User: What surface does this minibinder cover on its target, a TIR domain-containing protein from Alphaproteobacteria?

Target: MGAHVFLSYASADRALADEITRSLGEAGLTVTRPDTIAAPTDGPSLDALKTALTNADVMIAIVPPTGTPGSNNVSFEVGAADALDKPVVAVTNDVSDAIDFGRFQPVSAKDLPDLVRHVRALLKGQ

Starting binder: SYEEEILKNKRKYFDGEIKLMKSALDELKKKAKDDKLSKEVDELKKEIDKFADEQAGKKKPDLKKLYKYNKDIFKLILKILPN

Here is the predicted structure of the unmutated complex.
């Protein structure tokens, strides 16, 4: 049974989320995204989020700029994964705002094979 | 103006996070099945309300403490919501 990834992202980052999903799928990883487990405009229900994160082995969060649409939902979901002791990989094209997510330093979205290797290393260390 | 926009975005982010946290706690209050869990929700909401009041009007609200409260809320989610 393959590893499960929860991919947290704001709607403005959908194109990057699709690329990451495709790359992870090619690597044999199952990806769950907020738009596949929820109907609410602001993200999944608390029940759906708990279920998805409980089943996930790792979270990938595409970090939006602070204060932009969706930044609160991504931040909330990162906190949820951290509370469940799930590894989190923060990803961004713009590193200037990433420090606002605390200890999770972002990695570049420009090298998706490197991102996949990073995720696999985290899964192996579990 | 650039610096002013950054501060406006951080204020907007802080206020949005507080609203999200209170909404989550209100949902958890409805689902808490015993008085002990219900009191835990009330106490955390009171603590967050006090924090939000302390941060009101500040140009640079404490964004790191928000992260702590997110974790506290999810600990309650684990206690209150079914598996």
């Amino acid at each position: 049974m393959g590893a499960h990834v929860f991919l947290s992202y704001a709607s403005a980052d959908r194109a990057l989320a699709d690329e990451i999903t495709r790359s992870l799928g090619e690597a044999g990883l199952t990806v769950t995204r907020p738009d596949t487990i929820a109907a609410p405009t602001d993200g999944p229900s608390l029940d759906a989020l708990k279920t998805a994160l409980t089943n996930a082995d790792v979270m990938i969060a595409i970090v939006p700029p602070t204060g932009t649409p969706g930044s609160n939902n991504v931040s909330f979901e990162v906190g949820a994964a951290d509370a469940l002791d799930k590894p989190v990989v923060a990803v961004t094209n713009d590193v200037s705002d990433a420090i606002d997510f605390g200890r999770f330093q972002p990695v570049s979205a420009k090298d998706l094979p490197d991102l996949v290797r990073h995720v696999r290393a985290l899964l192996k260390g579990q | 103006s650039y610096e002013e926009e950054i501060l406006k975005n951080k204020r907007k982010y802080f206020d949005g996070e507080i609203k999200l946290m209170k909404s989550a706690l209100d949902e958890l209050k409805k689902k808490a099945k015993d008085d002990k869990l219900s009191k835990e929700v009330d106490e955390l909401k009171k603590e967050i309300d006090k924090f939000a009041d302390e941060q009101a009007g500040k140009k640079k609200p404490d964004l790191k403490k928000l992260y702590k409260y997110n974790k506290d809320i999810f600990k309650l989610i684990l206690k209150i919501l079914p598996n």

Reply: Its first and third helices cover a mostly helical patch, where the target's Leu46, Phe76, Ala80, Ala83 and Leu84 lie among polar residues such as Asn72, Ser75 and Asp82. All structures and binding effects here are computed, not measured.

User: Each round alters the parent sequence, the best binder so far. True or false: Lys71 to His weakens binding.

Reply: False; predicted binding barely shifts. This third-helix position trades a salt bridge with target Asp82 for contact with Ala83, so the bridge seems dispensable. Lysine stays.

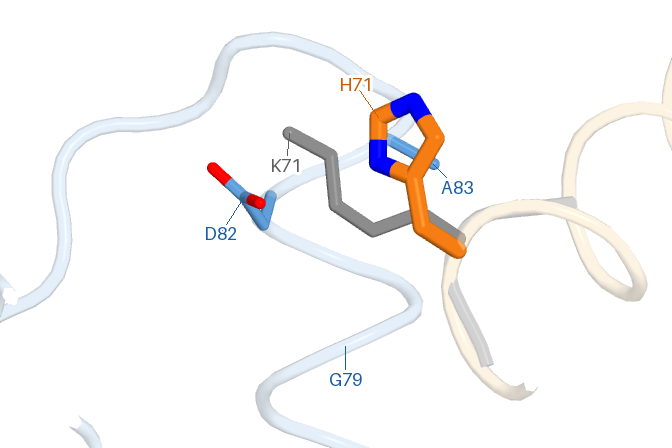
Lys71 to His, with the old side chain gray, the new orange, and target Gly79, Asp82 and Ala83 blue. Each close-up shows one of several predicted models, with close polar atoms joined by dashes; the text follows the consensus of the predictions, so the two can differ.

User: Tag Tyr13 to Asn: better, worse or tie?

Reply: A predicted tie, so tyrosine stays. From the first helix, its ring touches target Thr66, Ser71, Asn72 and Ser75. Asparagine only hydrogen-bonds to Ser71, though new contacts elsewhere may compensate.

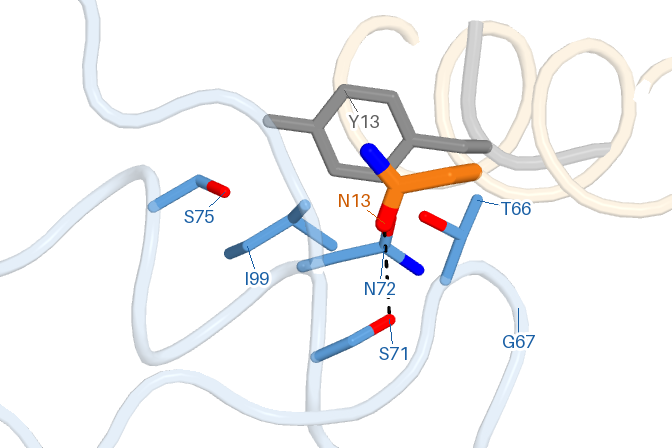
Tyr13 to Asn near target Thr66, Ser71, Asn72 and Ser75.

User: Does Glu17 to Val with Leu81 to Phe gain affinity?

Reply: No, predicted affinity falls. In the first helix, valine touches target Asn72 but cannot make glutamate's hydrogen bond. In the closing loop, phenylalanine leans toward target Lys50, losing Leu46. Binder Lys31 also loses its salt bridge to target Asp47. Neither substitution can be blamed alone.

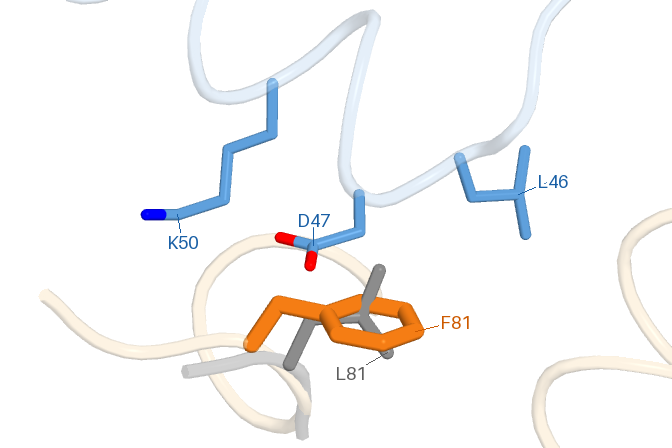
Leu81 to Phe beside target Leu46, Asp47 and Lys50.

User: True or false: Gly16 to Arg with Phe74 to Leu weakens binding.

Reply: True, predicted binding is far weaker. In the parent sequence, first-helix Gly16 grazes target Asn72, while third-helix Phe74 rests against target Leu49, Ala80 and Ala83. The variant cannot be placed reliably, so crowding by arginine and poorer filling by leucine are only guesses.

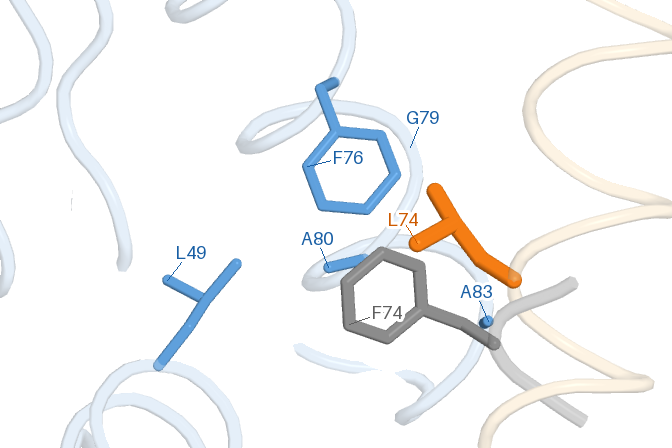
Phe74 to Leu among target Leu49, Ala80 and Ala83.

User: Is Asn83 to Glu better, worse or a tie?

Reply: A computed tie, and it is not kept. The binder's last residue only skims target Lys50 either way, probably too loosely for a negative charge to help.

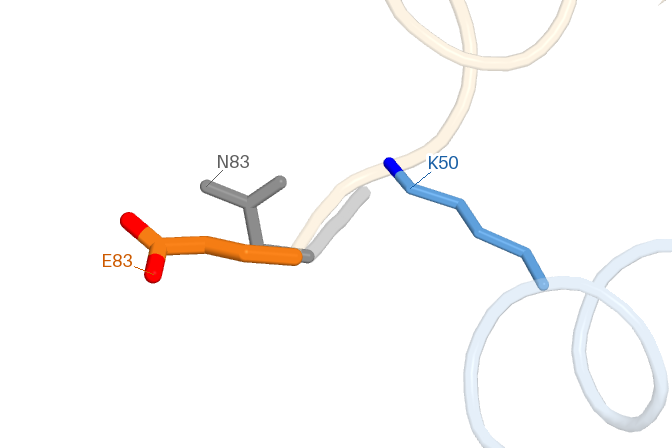
Asn83 to Glu near target Lys50.

User: Does Gly16 to Pro with Phe74 to Met raise affinity?

Reply: No, it lowers predicted affinity, and there is no trustworthy pose to explain why. Proline may disrupt the first helix, or flexible methionine may replace the ring poorly. Both pairs that remove binder Phe74 also change Gly16, leaving the cause open.

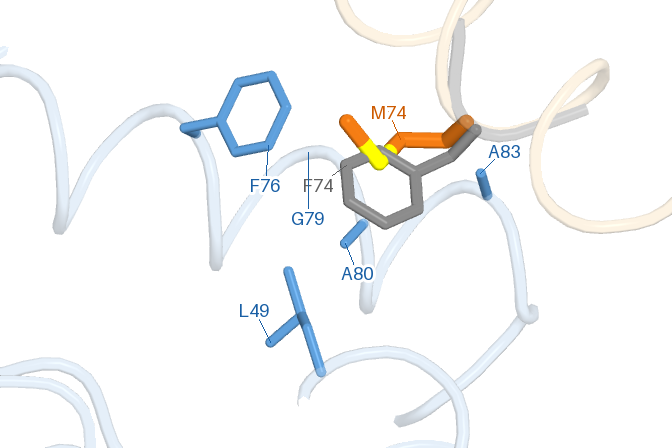
Phe74 to Met among target Leu49, Ala80 and Ala83.

User: True or false: Leu78 to Phe makes a weaker binder.

Reply: False; modelled binding is similar, and leucine stays. The larger third-helix side chain keeps target Lys50 and Leu84 and adds Ala83, but binder Tyr67 and Ile73 lose contacts, perhaps cancelling any gain.

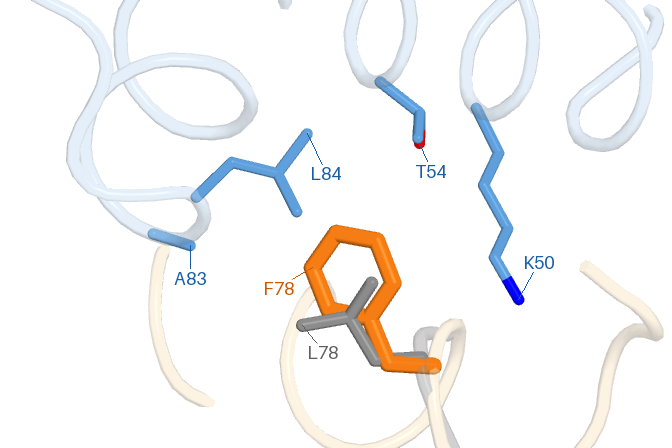
Leu78 to Phe beside target Lys50, Ala83 and Leu84.

User: Which tag fits Ile73 to Arg: better, worse or tie?

Reply: Better in the predictions, so Arg73 enters the parent sequence. Both side chains reach target Phe76 from the third helix, and arginine can lay its positive charge against an aromatic ring. Binder Lys75 and Ile77 gain contacts while Tyr13 loses hydrogen bonds, so the reason is uncertain.

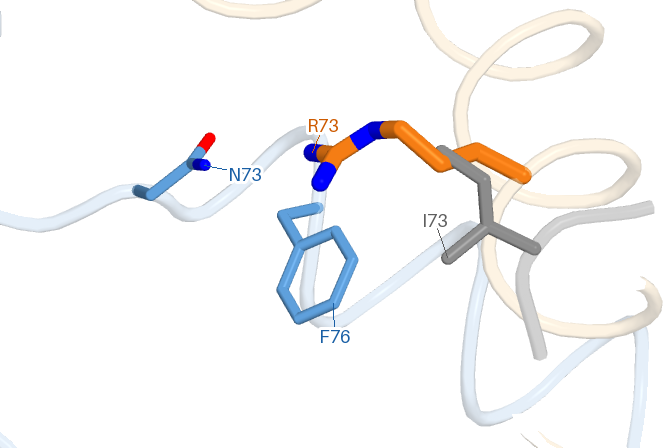
Ile73 to Arg near target Asn73 and Phe76.

User: Is Leu66 to Tyr a gain-of-affinity substitution?

Reply: No, expected affinity is about unchanged, and leucine stays. This third-helix position seems peripheral: leucine makes no lasting contact, and tyrosine merely brushes target Ser75.

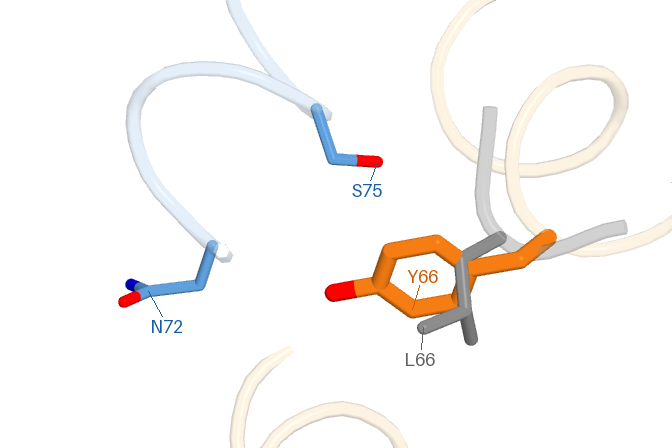
Leu66 to Tyr near target Asn72 and Ser75.

User: True or false: Asn70 to Arg weakens binding.

Reply: True, and the predicted loss is large. Asparagine, in the third helix, hydrogen-bonds to target Ser75 and lies against Phe76. Arginine may be too long for this spot, though no dependable pose shows it.

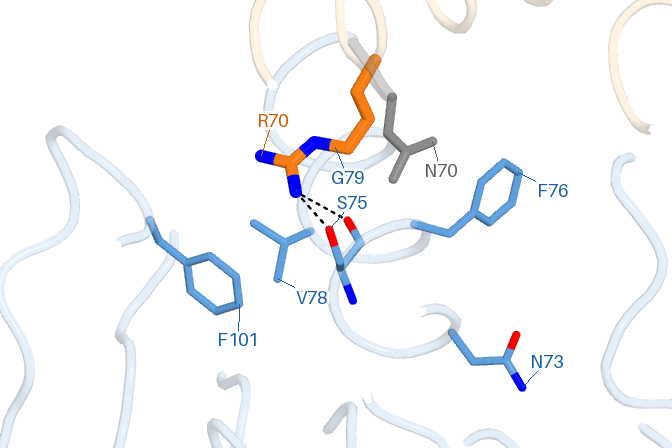
Asn70 to Arg among target Ser75, Phe76, Val78 and Gly79.

User: Better, worse or tie for Ile77 to Val?

Reply: A predicted tie, so isoleucine stays. The shorter third-helix side chain keeps target Leu46 but loses Phe76. New contacts, including a hydrogen bond from binder Tyr67 to target Asp82, may offset that.

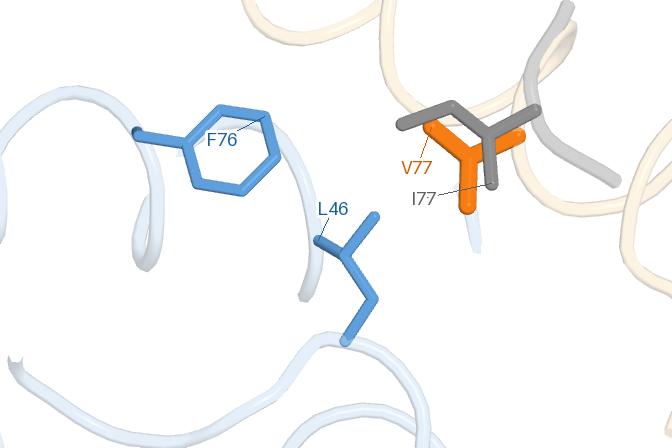
Ile77 to Val beside target Leu46 and Phe76.

User: Does Lys64 to Ile improve affinity?

Reply: No, computed affinity hardly moves, and lysine stays. Either residue meets target Asp100 and Gly102 from the third helix, suggesting that the charge adds little.

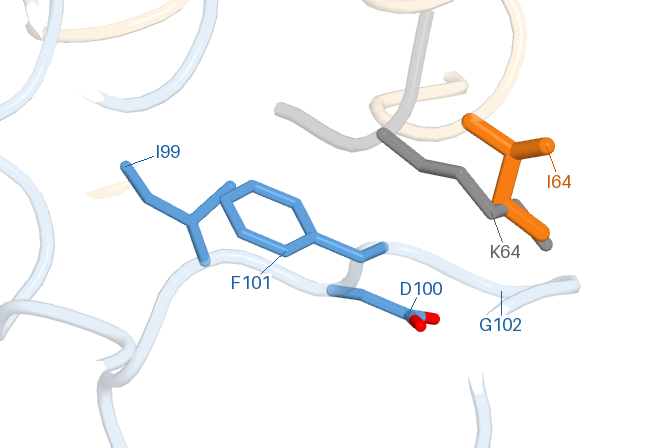
Lys64 to Ile near target Asp100 and Gly102.

User: True or false: Tyr67 to His weakens binding.

Reply: False, predicted binding becomes far stronger, and His67 joins Arg73 in the parent sequence. Just before this change, the third-helix tyrosine touches only target Phe101. Histidine adds Val78, Phe104 and a hydrogen bond to Asp82, and binder Tyr13 regains its bond to target Ser75. The smaller ring plausibly fits better while offering the carboxylate a donor.

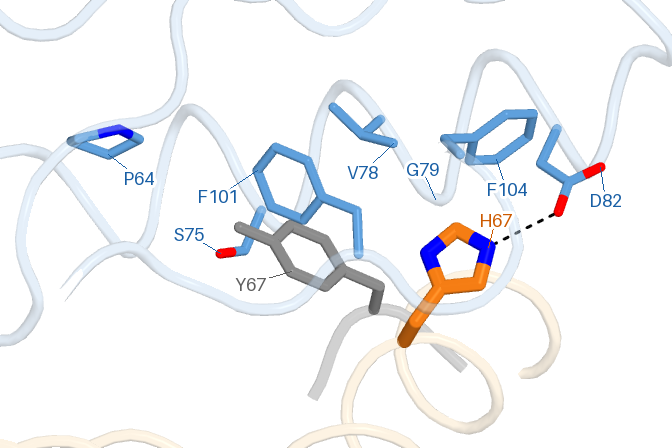
Tyr67 to His among target Val78, Asp82, Phe101 and Phe104.

User: Tag His67 to Asn: better, worse or tie?

Reply: Far worse, as modelled, so histidine stays. Asparagine loses target Val78 and Asp82 and scarcely reaches Phe101 and Phe104. Being small and polar is apparently not enough; the ring's shape and reach seem to matter.

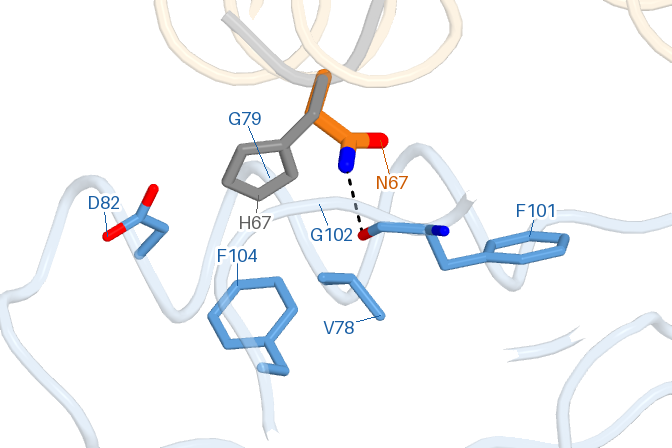
His67 to Asn among target Val78, Asp82, Phe101 and Phe104.

User: Does Ala24 to Val with Arg73 to Ile gain affinity?

Reply: Yes, predicted affinity improves, and both are carried forward. In the first helix, alanine has no consistent contact, whereas valine reaches target Leu46 and Phe76. The restored Ile73 touches that Phe76 more lightly than arginine, and binder Tyr13 recovers contact with target Ser71 and Asn72. Valine may fill a hydrophobic gap, but no round tests it alone.

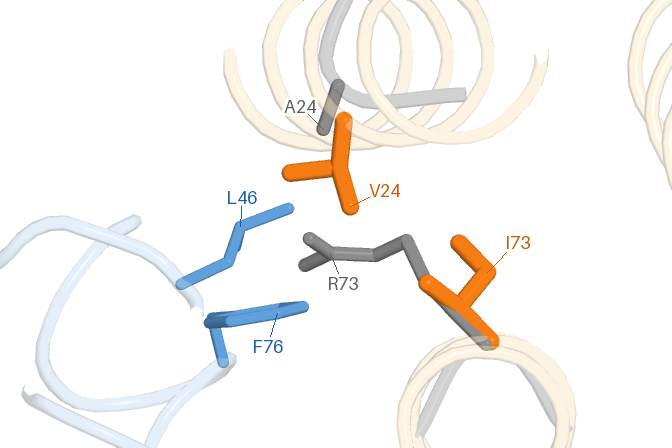
Ala24 to Val and Arg73 to Ile near target Leu46 and Phe76, with the old binder laid onto the new pose.

User: True or false: Glu17 to Asp weakens binding.

Reply: True, predicted binding weakens, so glutamate stays. It touches target Asn72 and hydrogen-bonds to Ser75, while the shorter aspartate bonds to Asn72 instead. Binder Asn70 also loses its bond to target Ser75, and binder Lys31 its salt bridge. With charge unchanged, reach is the likely difference.

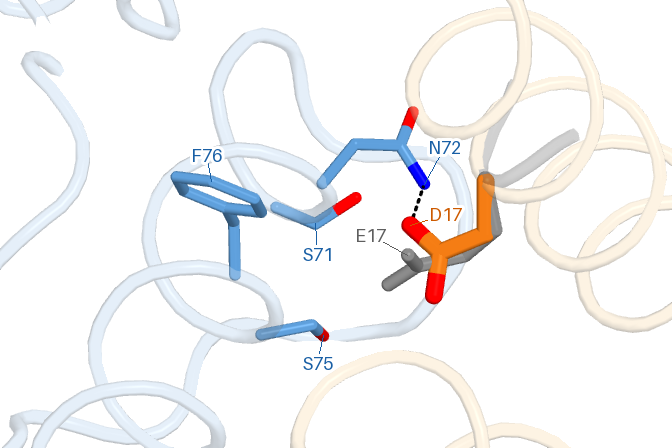
Glu17 to Asp near target Asn72 and Ser75.

User: Which design is best overall?

Reply: The one carrying Ala24 to Val and Tyr67 to His, with isoleucine back at position 73. It is predicted to bind far better than the start, with a confidently modelled interface.

Final binder: SYEEEILKNKRKYFDGEIKLMKSVLDELKKKAKDDKLSKEVDELKKEIDKFADEQAGKKKPDLKKLHKYNKDIFKLILKILPN

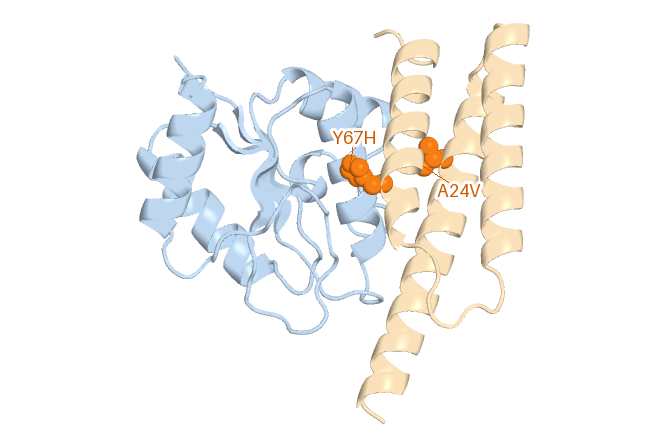
The final complex, target pale blue and binder pale orange, with side chains that differ from the start as orange spheres.

User: What does this target want from a binder?

Reply: Most clearly, the predictions favor histidine at binder position 67, a compact ring that meets target Val78 and hydrogen-bonds to Asp82. They also favor a small polar Asn70 and a long Glu17 on the binder, both bonding to target Ser75.

Hydrophobic side chains carry much of the remaining interface. Binder Leu20, Val24, Leu28, Ile77 and Leu81 cover the region of target Leu46 and Phe76, and binder Phe74 and Leu78 cover that of target Lys50 and Leu84. Binder Tyr13 makes broad contact yet tolerates asparagine, and the substitutions at 64, 66, 71, 77, 78 and 83 matter little.

In the binder, the predictions argue against asparagine at 67, arginine at 70 and aspartate at 17. They also favor keeping Gly16, Phe74 and Leu81, though that evidence, like the case for Val24, comes only from paired substitutions.